Fitting a minibinder to a topology modulation protein

The site on this Turicibacter topology modulation protein poses a problem of grease and charge. Its mostly helical surface presents leucines, isoleucines and aromatic rings alongside positively charged side chains. A binder must cover the oily groups without stranding charges away from water.

Target sequence: MKRWIVLGENSTKMYRLTNWMHQKTGLEIINGDEIIEHDNREQAIEALLNNNEWVVRTTYNRALTLMGDEANGVVFVDFPLWKNILDAILHFNFKRVKKAFYYKRVKRPWVLKKLDQFGVEKQVIIIKNRRTMRRFVKNLTVPN

Starting binder, 63 residues in three helices: SEELAELEALKALYRKVRRIMDAAANGEDAEGERLLAEFARDTEAFSKKFPNFTSKQFREFMA

Modelled complex:
């Protein structure tokens, strides 16, 4: 597995996961949030696809449409959101609360449906907790 | 008084947090999420009704 998309709502957990993937495999970690919803994305995606090895980390689900066929594996970081929502409420951060509920209602179901459409040859991993995340990295093979 | 109304509203919010935590402890995920959505709306309404009450004071009350 040489080309990965790491997708999710939780930037902190995704950043941690991709750092561990880099440490384990040496694969370059690319911040997809700086690429996918910007005017120069076509050039940036073309440059990315010239490489056979990368890990794209992004909160933008559109990555599955733009690059899903080119990736060998997709990791969906899908930690429960309730603690983060509760923390946001306790800080009166209602924009974050609304964003999190919108993600649960709209974006998450779309991602799960898209992931189900991938063929058996593409590795799809859904990570719901830290133990599963560590196990994924432990079992991750170093590319030759 | 306004102070008494504020305290009673805070107690109601605290009781809802307890219900959310009970639902989580009992594995009642759908009920917990429903209660959490209600809590978000109730807290937003509280913030509008008592605009001078800070989120820091809120967290200290909830601690």
């Amino acid at each position: 597995m040489k080309r990965w998309i790491v997708l999710g709502e939780n930037s902190t957990k995704m950043y941690r996961l991709t750092n561990w993937m880099h440490q384990k495999t040496g694969l370059e970690i690319i911040n997809g949030d700086e690429i996918i919803e910007h005017d120069n994305r076509e050039q940036a995606i073309e440059a990315l696809l010239n490489n056979n090895e990368w890990v794209v980390r992004t909160t933008y689900n559109r990555a599955l449409t733009l690059m899903g066929d080119e990736a060998n594996g997709v990791v969906f970081v899908d930690f429960p959101l309730w603690k983060n929502i509760l923390d946001a409420i306790l800080h009166f951060n209602f924009k974050r609360v609304k964003k999190a509920f919108y993600y649960k209602r709209v974006k998450r179901p779309w991602v799960l449906k898209k992931l189900d459409q991938f063929g058996v040859e593409k590795q799809v991993i859904i990570i719901k907790n830290r133990r599963t995340m560590r196990r994924f990295v432990k079992n991750l093979t170093v590319p030759n | 008084s306004e102070e008494l109304a504020e305290l009673e509203a805070l107690k109601a919010l605290y009781r809802k947090v307890r219900r959310i935590m009970d639902a989580a402890a009992n594995g009642e995920d759908a009920e917990g999420e429903r209660l959490l959505a209600e809590f978000a709306r109730d807290t937003e309404a509280f913030s509008k009704k008592f605009p001078n009450f800070t989120s820091k004071q809120f967290r200290e009350f909830m601690a």

All structures and outcomes here come from computation, and no affinity has been measured. Residues numbered 81 and above belong to the target, and lower numbers to the binder. Each variant is built on the best design so far and compared with it.

Q: In the starting binder, E33 in helix 2 forms a salt bridge with target K104, A40 in the same helix rests against I89, and loop residue F53 grazes F92. What do E33A, A40P and F53Y do together?

A: They are predicted to impair binding severely, and no reliable binding arrangement emerges. Proline in mid-helix is a plausible culprit because it breaks backbone hydrogen bonding, but the three effects cannot be separated. The starting design stays.

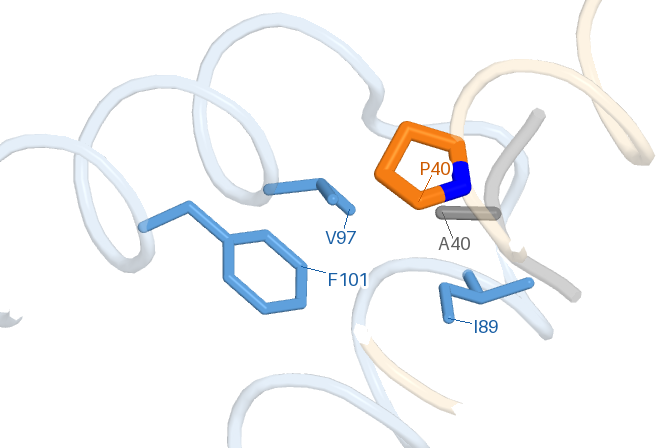
A40P near target I89, V97 and F101, with the variant laid onto the earlier pose, the old side chain gray, the new one orange and target residues blue. Each close-up shows one of several predicted models, with close polar atoms joined by dashes; the text follows the consensus of the predictions, so the two can differ.

Q: A24 in helix 1 has no lasting contact with the target. What happens with A24L?

A: The swap is predicted to improve binding and is carried forward. Leucine meets target W82, I85 and F101, probably covering oily surface that alanine cannot reach. The binder also shifts: V17 and I20 gain I89 and D29 gains F101, while L36 leaves W82 and L86 and the E33 bridge to K104 opens.

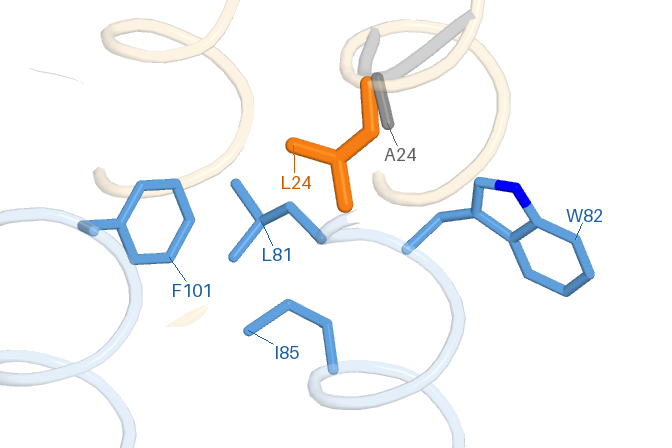
A24L with target L81, W82, I85 and F101, the old binder laid onto the new pose.

Q: V17 in helix 1 now lies against target I89. How does V17F fare?

A: Predicted binding is about the same, so valine stays. The ring reaches L86 and L90 instead, and the binder shifts, restoring the E33 bridge and the lost L36 contacts. However, I20 loses I89, M21 loses W82 and L24 loses I85, so gains and losses seem to cancel.

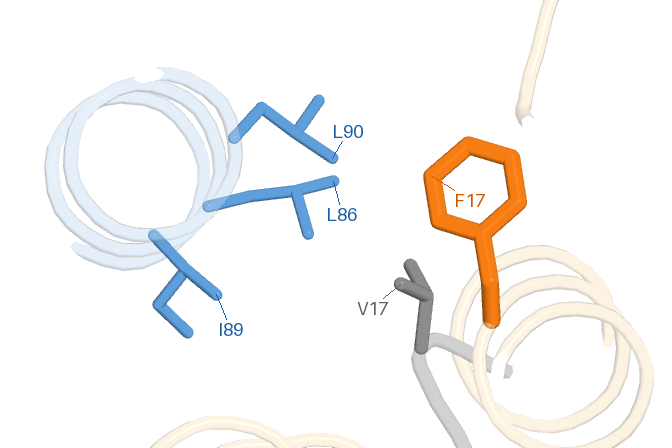
V17F with target L86, I89 and L90.

Q: L24 touches target W82, I85 and F101. What about its isomer, through L24I?

A: Little changes in predicted binding, and leucine is retained. Isoleucine keeps W82 and F101 but misses I85, suggesting that nonpolar bulk matters more here than exact branching.

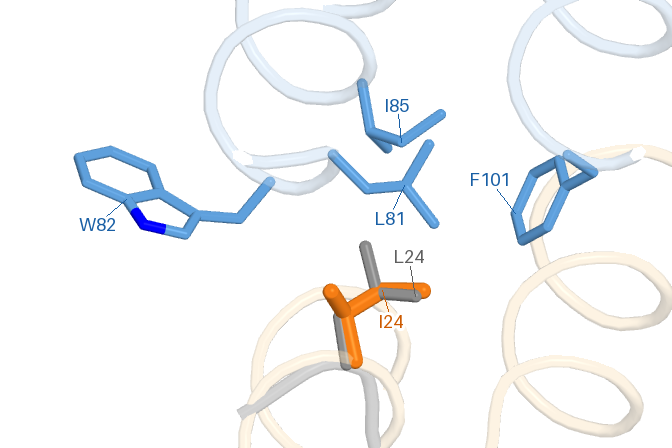
L24I with target L81, W82, I85 and F101.

Q: T43 in helix 2 sits against target F92. What follows when T43S removes a methyl group?

A: The prediction hardly moves, and the swap is not adopted. Serine still touches F92, and binder M21 picks up L86. The methyl apparently contributes little.

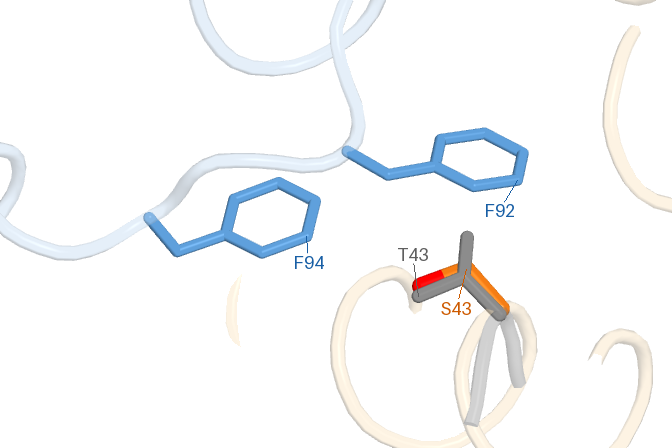
T43S with target F92 and F94.

Q: E33 in helix 2 currently leans on target F101. What does E33T do?

A: It is predicted to impair binding, so glutamate stays. Threonine only brushes F101. Binder L24 and D29 lose that ring too, and I20 loses I89, although F58 gains L90. A short, branched side chain probably lacks the reach of glutamate and suits the helix less well.

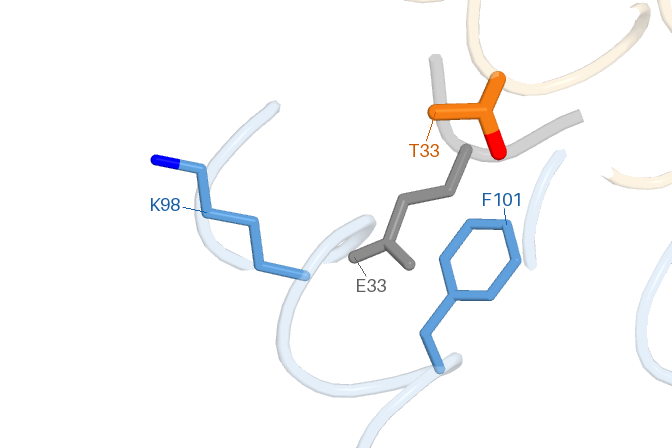
E33T with target K98 and F101.

Q: E33D keeps the charge of the residue touching target F101 but shortens it by one carbon. What is the result?

A: This variant is predicted to impair binding sharply, with no dependable placement on the target, and is dropped. Charge alone appears insufficient. Like threonine, aspartate is shorter and a poorer helix former than glutamate, though there are no contacts to confirm that explanation.

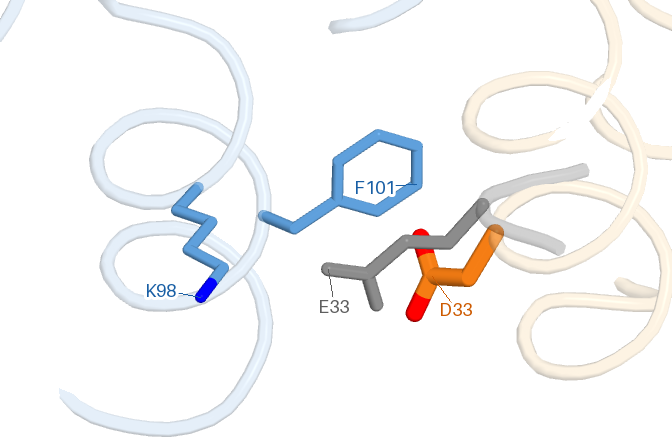
E33D with target K98 and F101, the variant laid onto the earlier pose.

Q: R59 in helix 3 lies along target L90 and H91 and hydrogen bonds to the L90 backbone. How does R59E compare?

A: Reversing the charge is predicted to impair binding greatly, leaving no trustworthy bound model. Glutamate cannot donate a hydrogen bond to a backbone carbonyl as arginine can, which may explain the loss. Arginine remains.

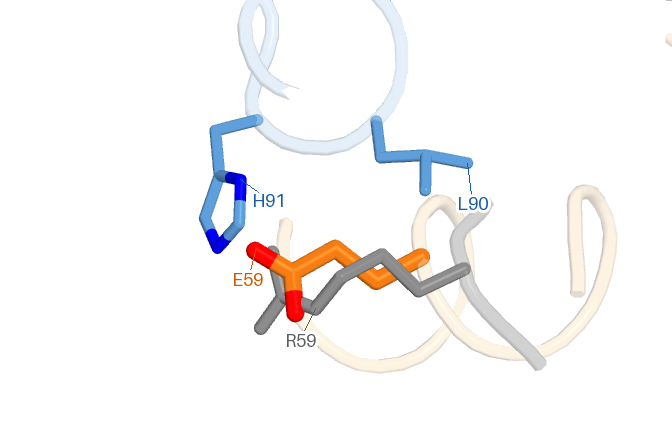
R59E with target L90 and H91, the variant laid onto the earlier pose.

Q: F58 in helix 3 nestles against target I89 and F92. What comes of adding a hydroxyl with F58Y?

A: The addition is predicted to impair binding drastically, and the binder finds no convincing position. The hydroxyl may be crowded or left without a partner in nonpolar surroundings. Phenylalanine is kept.

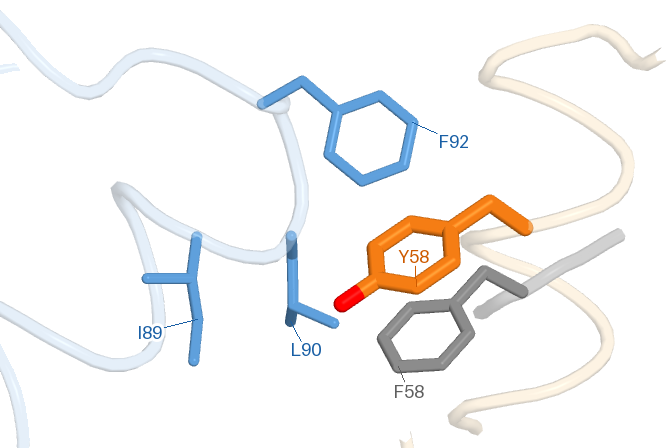
F58Y with target I89, L90 and F92.

Q: F50, in a binder loop, makes no persistent target contact. What does the same swap do here, as F50Y?

A: Predicted binding is essentially unchanged, and the variant is set aside. Tyrosine also stays clear of the target, so the cost of a hydroxyl seems to depend on its surroundings.

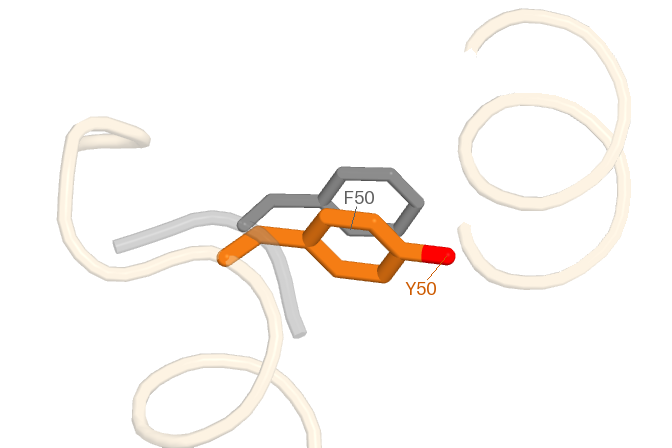
F50Y, with no target residue close enough to be drawn.

Q: D29 in helix 2 touches target F101 and forms a salt bridge with K104. What is the effect of D29Y?

A: Tyrosine is predicted to impair binding and is not kept. It contacts L81 instead, and binder F58 gains L90, but these gains probably do not repay the lost charge pair with K104.

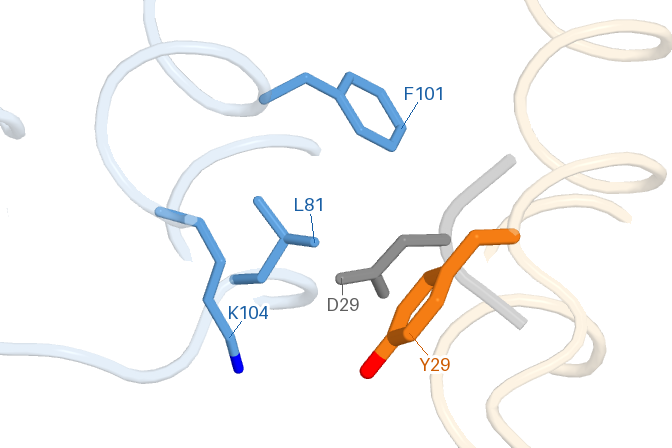
D29Y with target L81, F101 and K104.

Q: N26 in helix 1 has no regular partner on the target. What does N26D bring?

A: It makes no real difference to predicted binding, so asparagine stays. Aspartate finds no partner either, and is presumably too far from the target's lysines to matter.

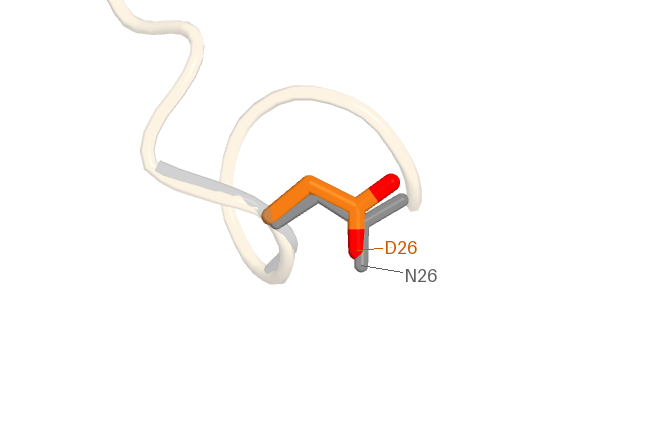
N26D, with no target residue near enough to be drawn.

Q: Its neighbor A25 also lacks a stable target contact. What happens with A25K?

A: The longer side chain is predicted to improve binding, and this becomes the best design so far. Lysine reaches target W82, plausibly laying its carbon chain along the ring while its charge stays in water. M21 gains I85 and L86 and F58 gains L90, whereas I20 and L36 lose I89 and D29 loses F101.

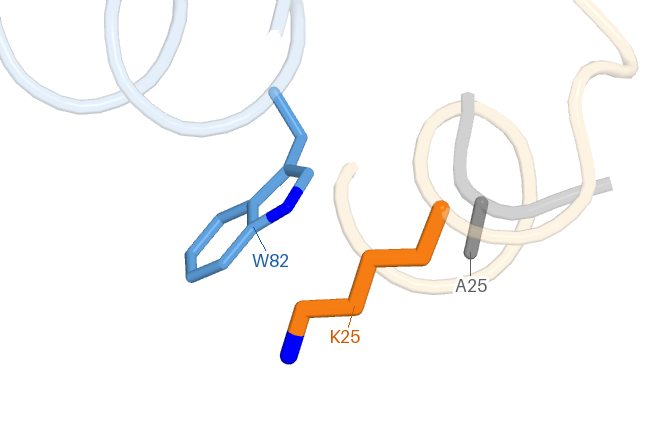
A25K with target W82.

Q: F58 now contacts target L90 and F92. How does F58R turn out?

A: Arginine is predicted to impair binding heavily and is discarded. It retains only F92. Nearby, S55 loses H91 and F92, and R59 loses its hydrogen bond to L90. Together with F58Y, this suggests that the position tolerates polar groups poorly.

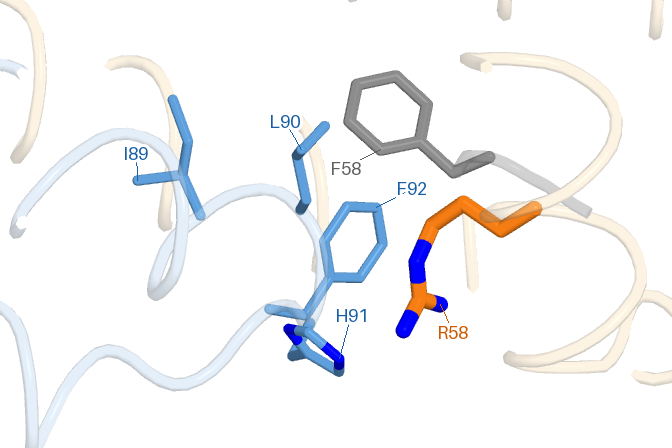
F58R with target I89, L90, H91 and F92.

Q: In helix 2, L36 touches target I85, V97 and F101, T43 touches F92, and S47 has no consistent contact. What do L36F, T43V and S47K do together?

A: The combination is predicted to improve binding, and all three swaps are carried forward. F36 leaves I85 and spans I89, F94, V97, K98 and F101, while V43 adds F94 to F92. K47 finds no lasting partner. Elsewhere, I20 regains I89, L24 reaches L81, and E33 forms a salt bridge with R105. Fuller nonpolar packing is a likely reason, but no single swap can be credited.

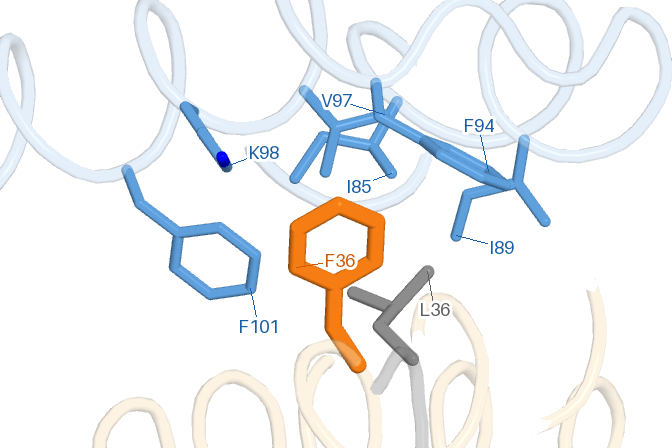
L36F with target I85, I89, F94, V97, K98 and F101.

Q: K25 in helix 1 rests on target W82. What does K25R change?

A: Binding is predicted to stay about level, so lysine remains. Arginine also lies against W82, and S55 gains a hydrogen bond to the H91 backbone. Either long, positive side chain seems to serve.

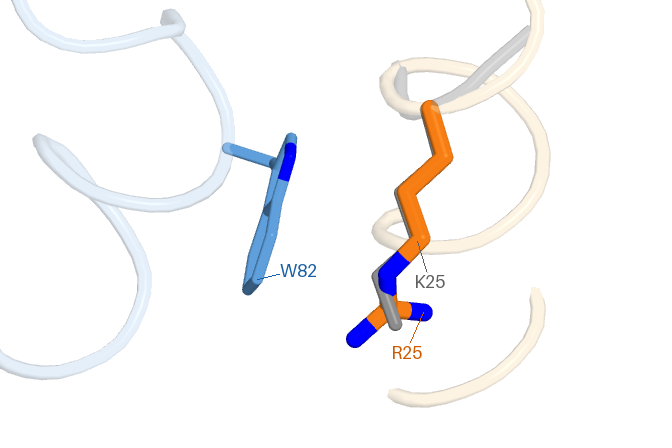
K25R with target W82.

Q: M21 in helix 1 contacts target W82 and L86. What about M21W?

A: No clear change in binding is predicted, and methionine stays. Tryptophan touches the same residues, so the larger side chain appears to fit without adding much.

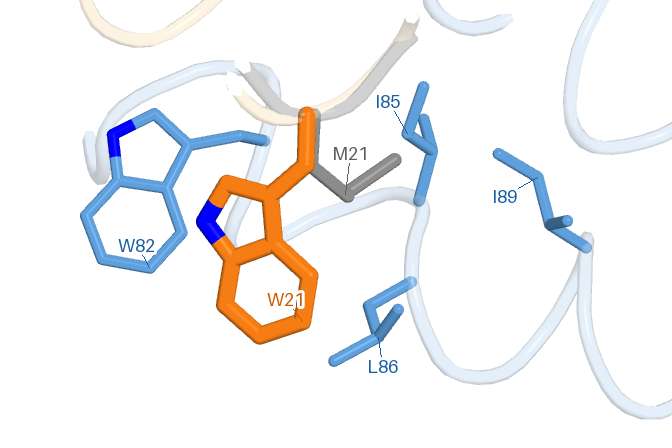
M21W with target W82, I85, L86 and I89.

The best design overall carries A24L, A25K, L36F, T43V and S47K. It is predicted to bind far better than the starting design, and its interface is modelled with confidence.

Final sequence: SEELAELEALKALYRKVRRIMDALKNGEDAEGERLFAEFARDVEAFKKKFPNFTSKQFREFMA

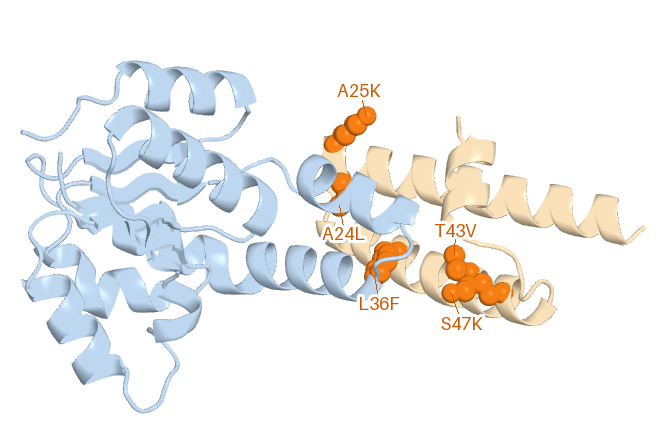
The final complex, with the target pale blue, the binder pale orange and side chains that differ from the start as orange spheres.

For this target, the predictions favor broad nonpolar coverage with charges at the edges. In helix 1, they favor leucine or isoleucine at 24 against target W82 and F101, and lysine or arginine at 25 along W82, with V17, I20 and M21 covering I89 and L86. In helix 2, F36, F39, A40 and V43 cover the patch around target I89, F92 and F94, though F36 and V43 are supported only as part of a combined change. Binder D29 and E33 pair with target K104 and R105. Helix 3 does best with phenylalanine at 58 against L90 and F92, and arginine at 59 bonding to the L90 backbone.

The predictions argue against polar groups at 58, a negative charge at 59, threonine or aspartate at 33, trading the acid at 29 for tyrosine and, less certainly, proline within helix 2. Extra bulk at 17 or 21 brings no predicted gain, and neither do the swaps tried away from the interface at 26 and 50.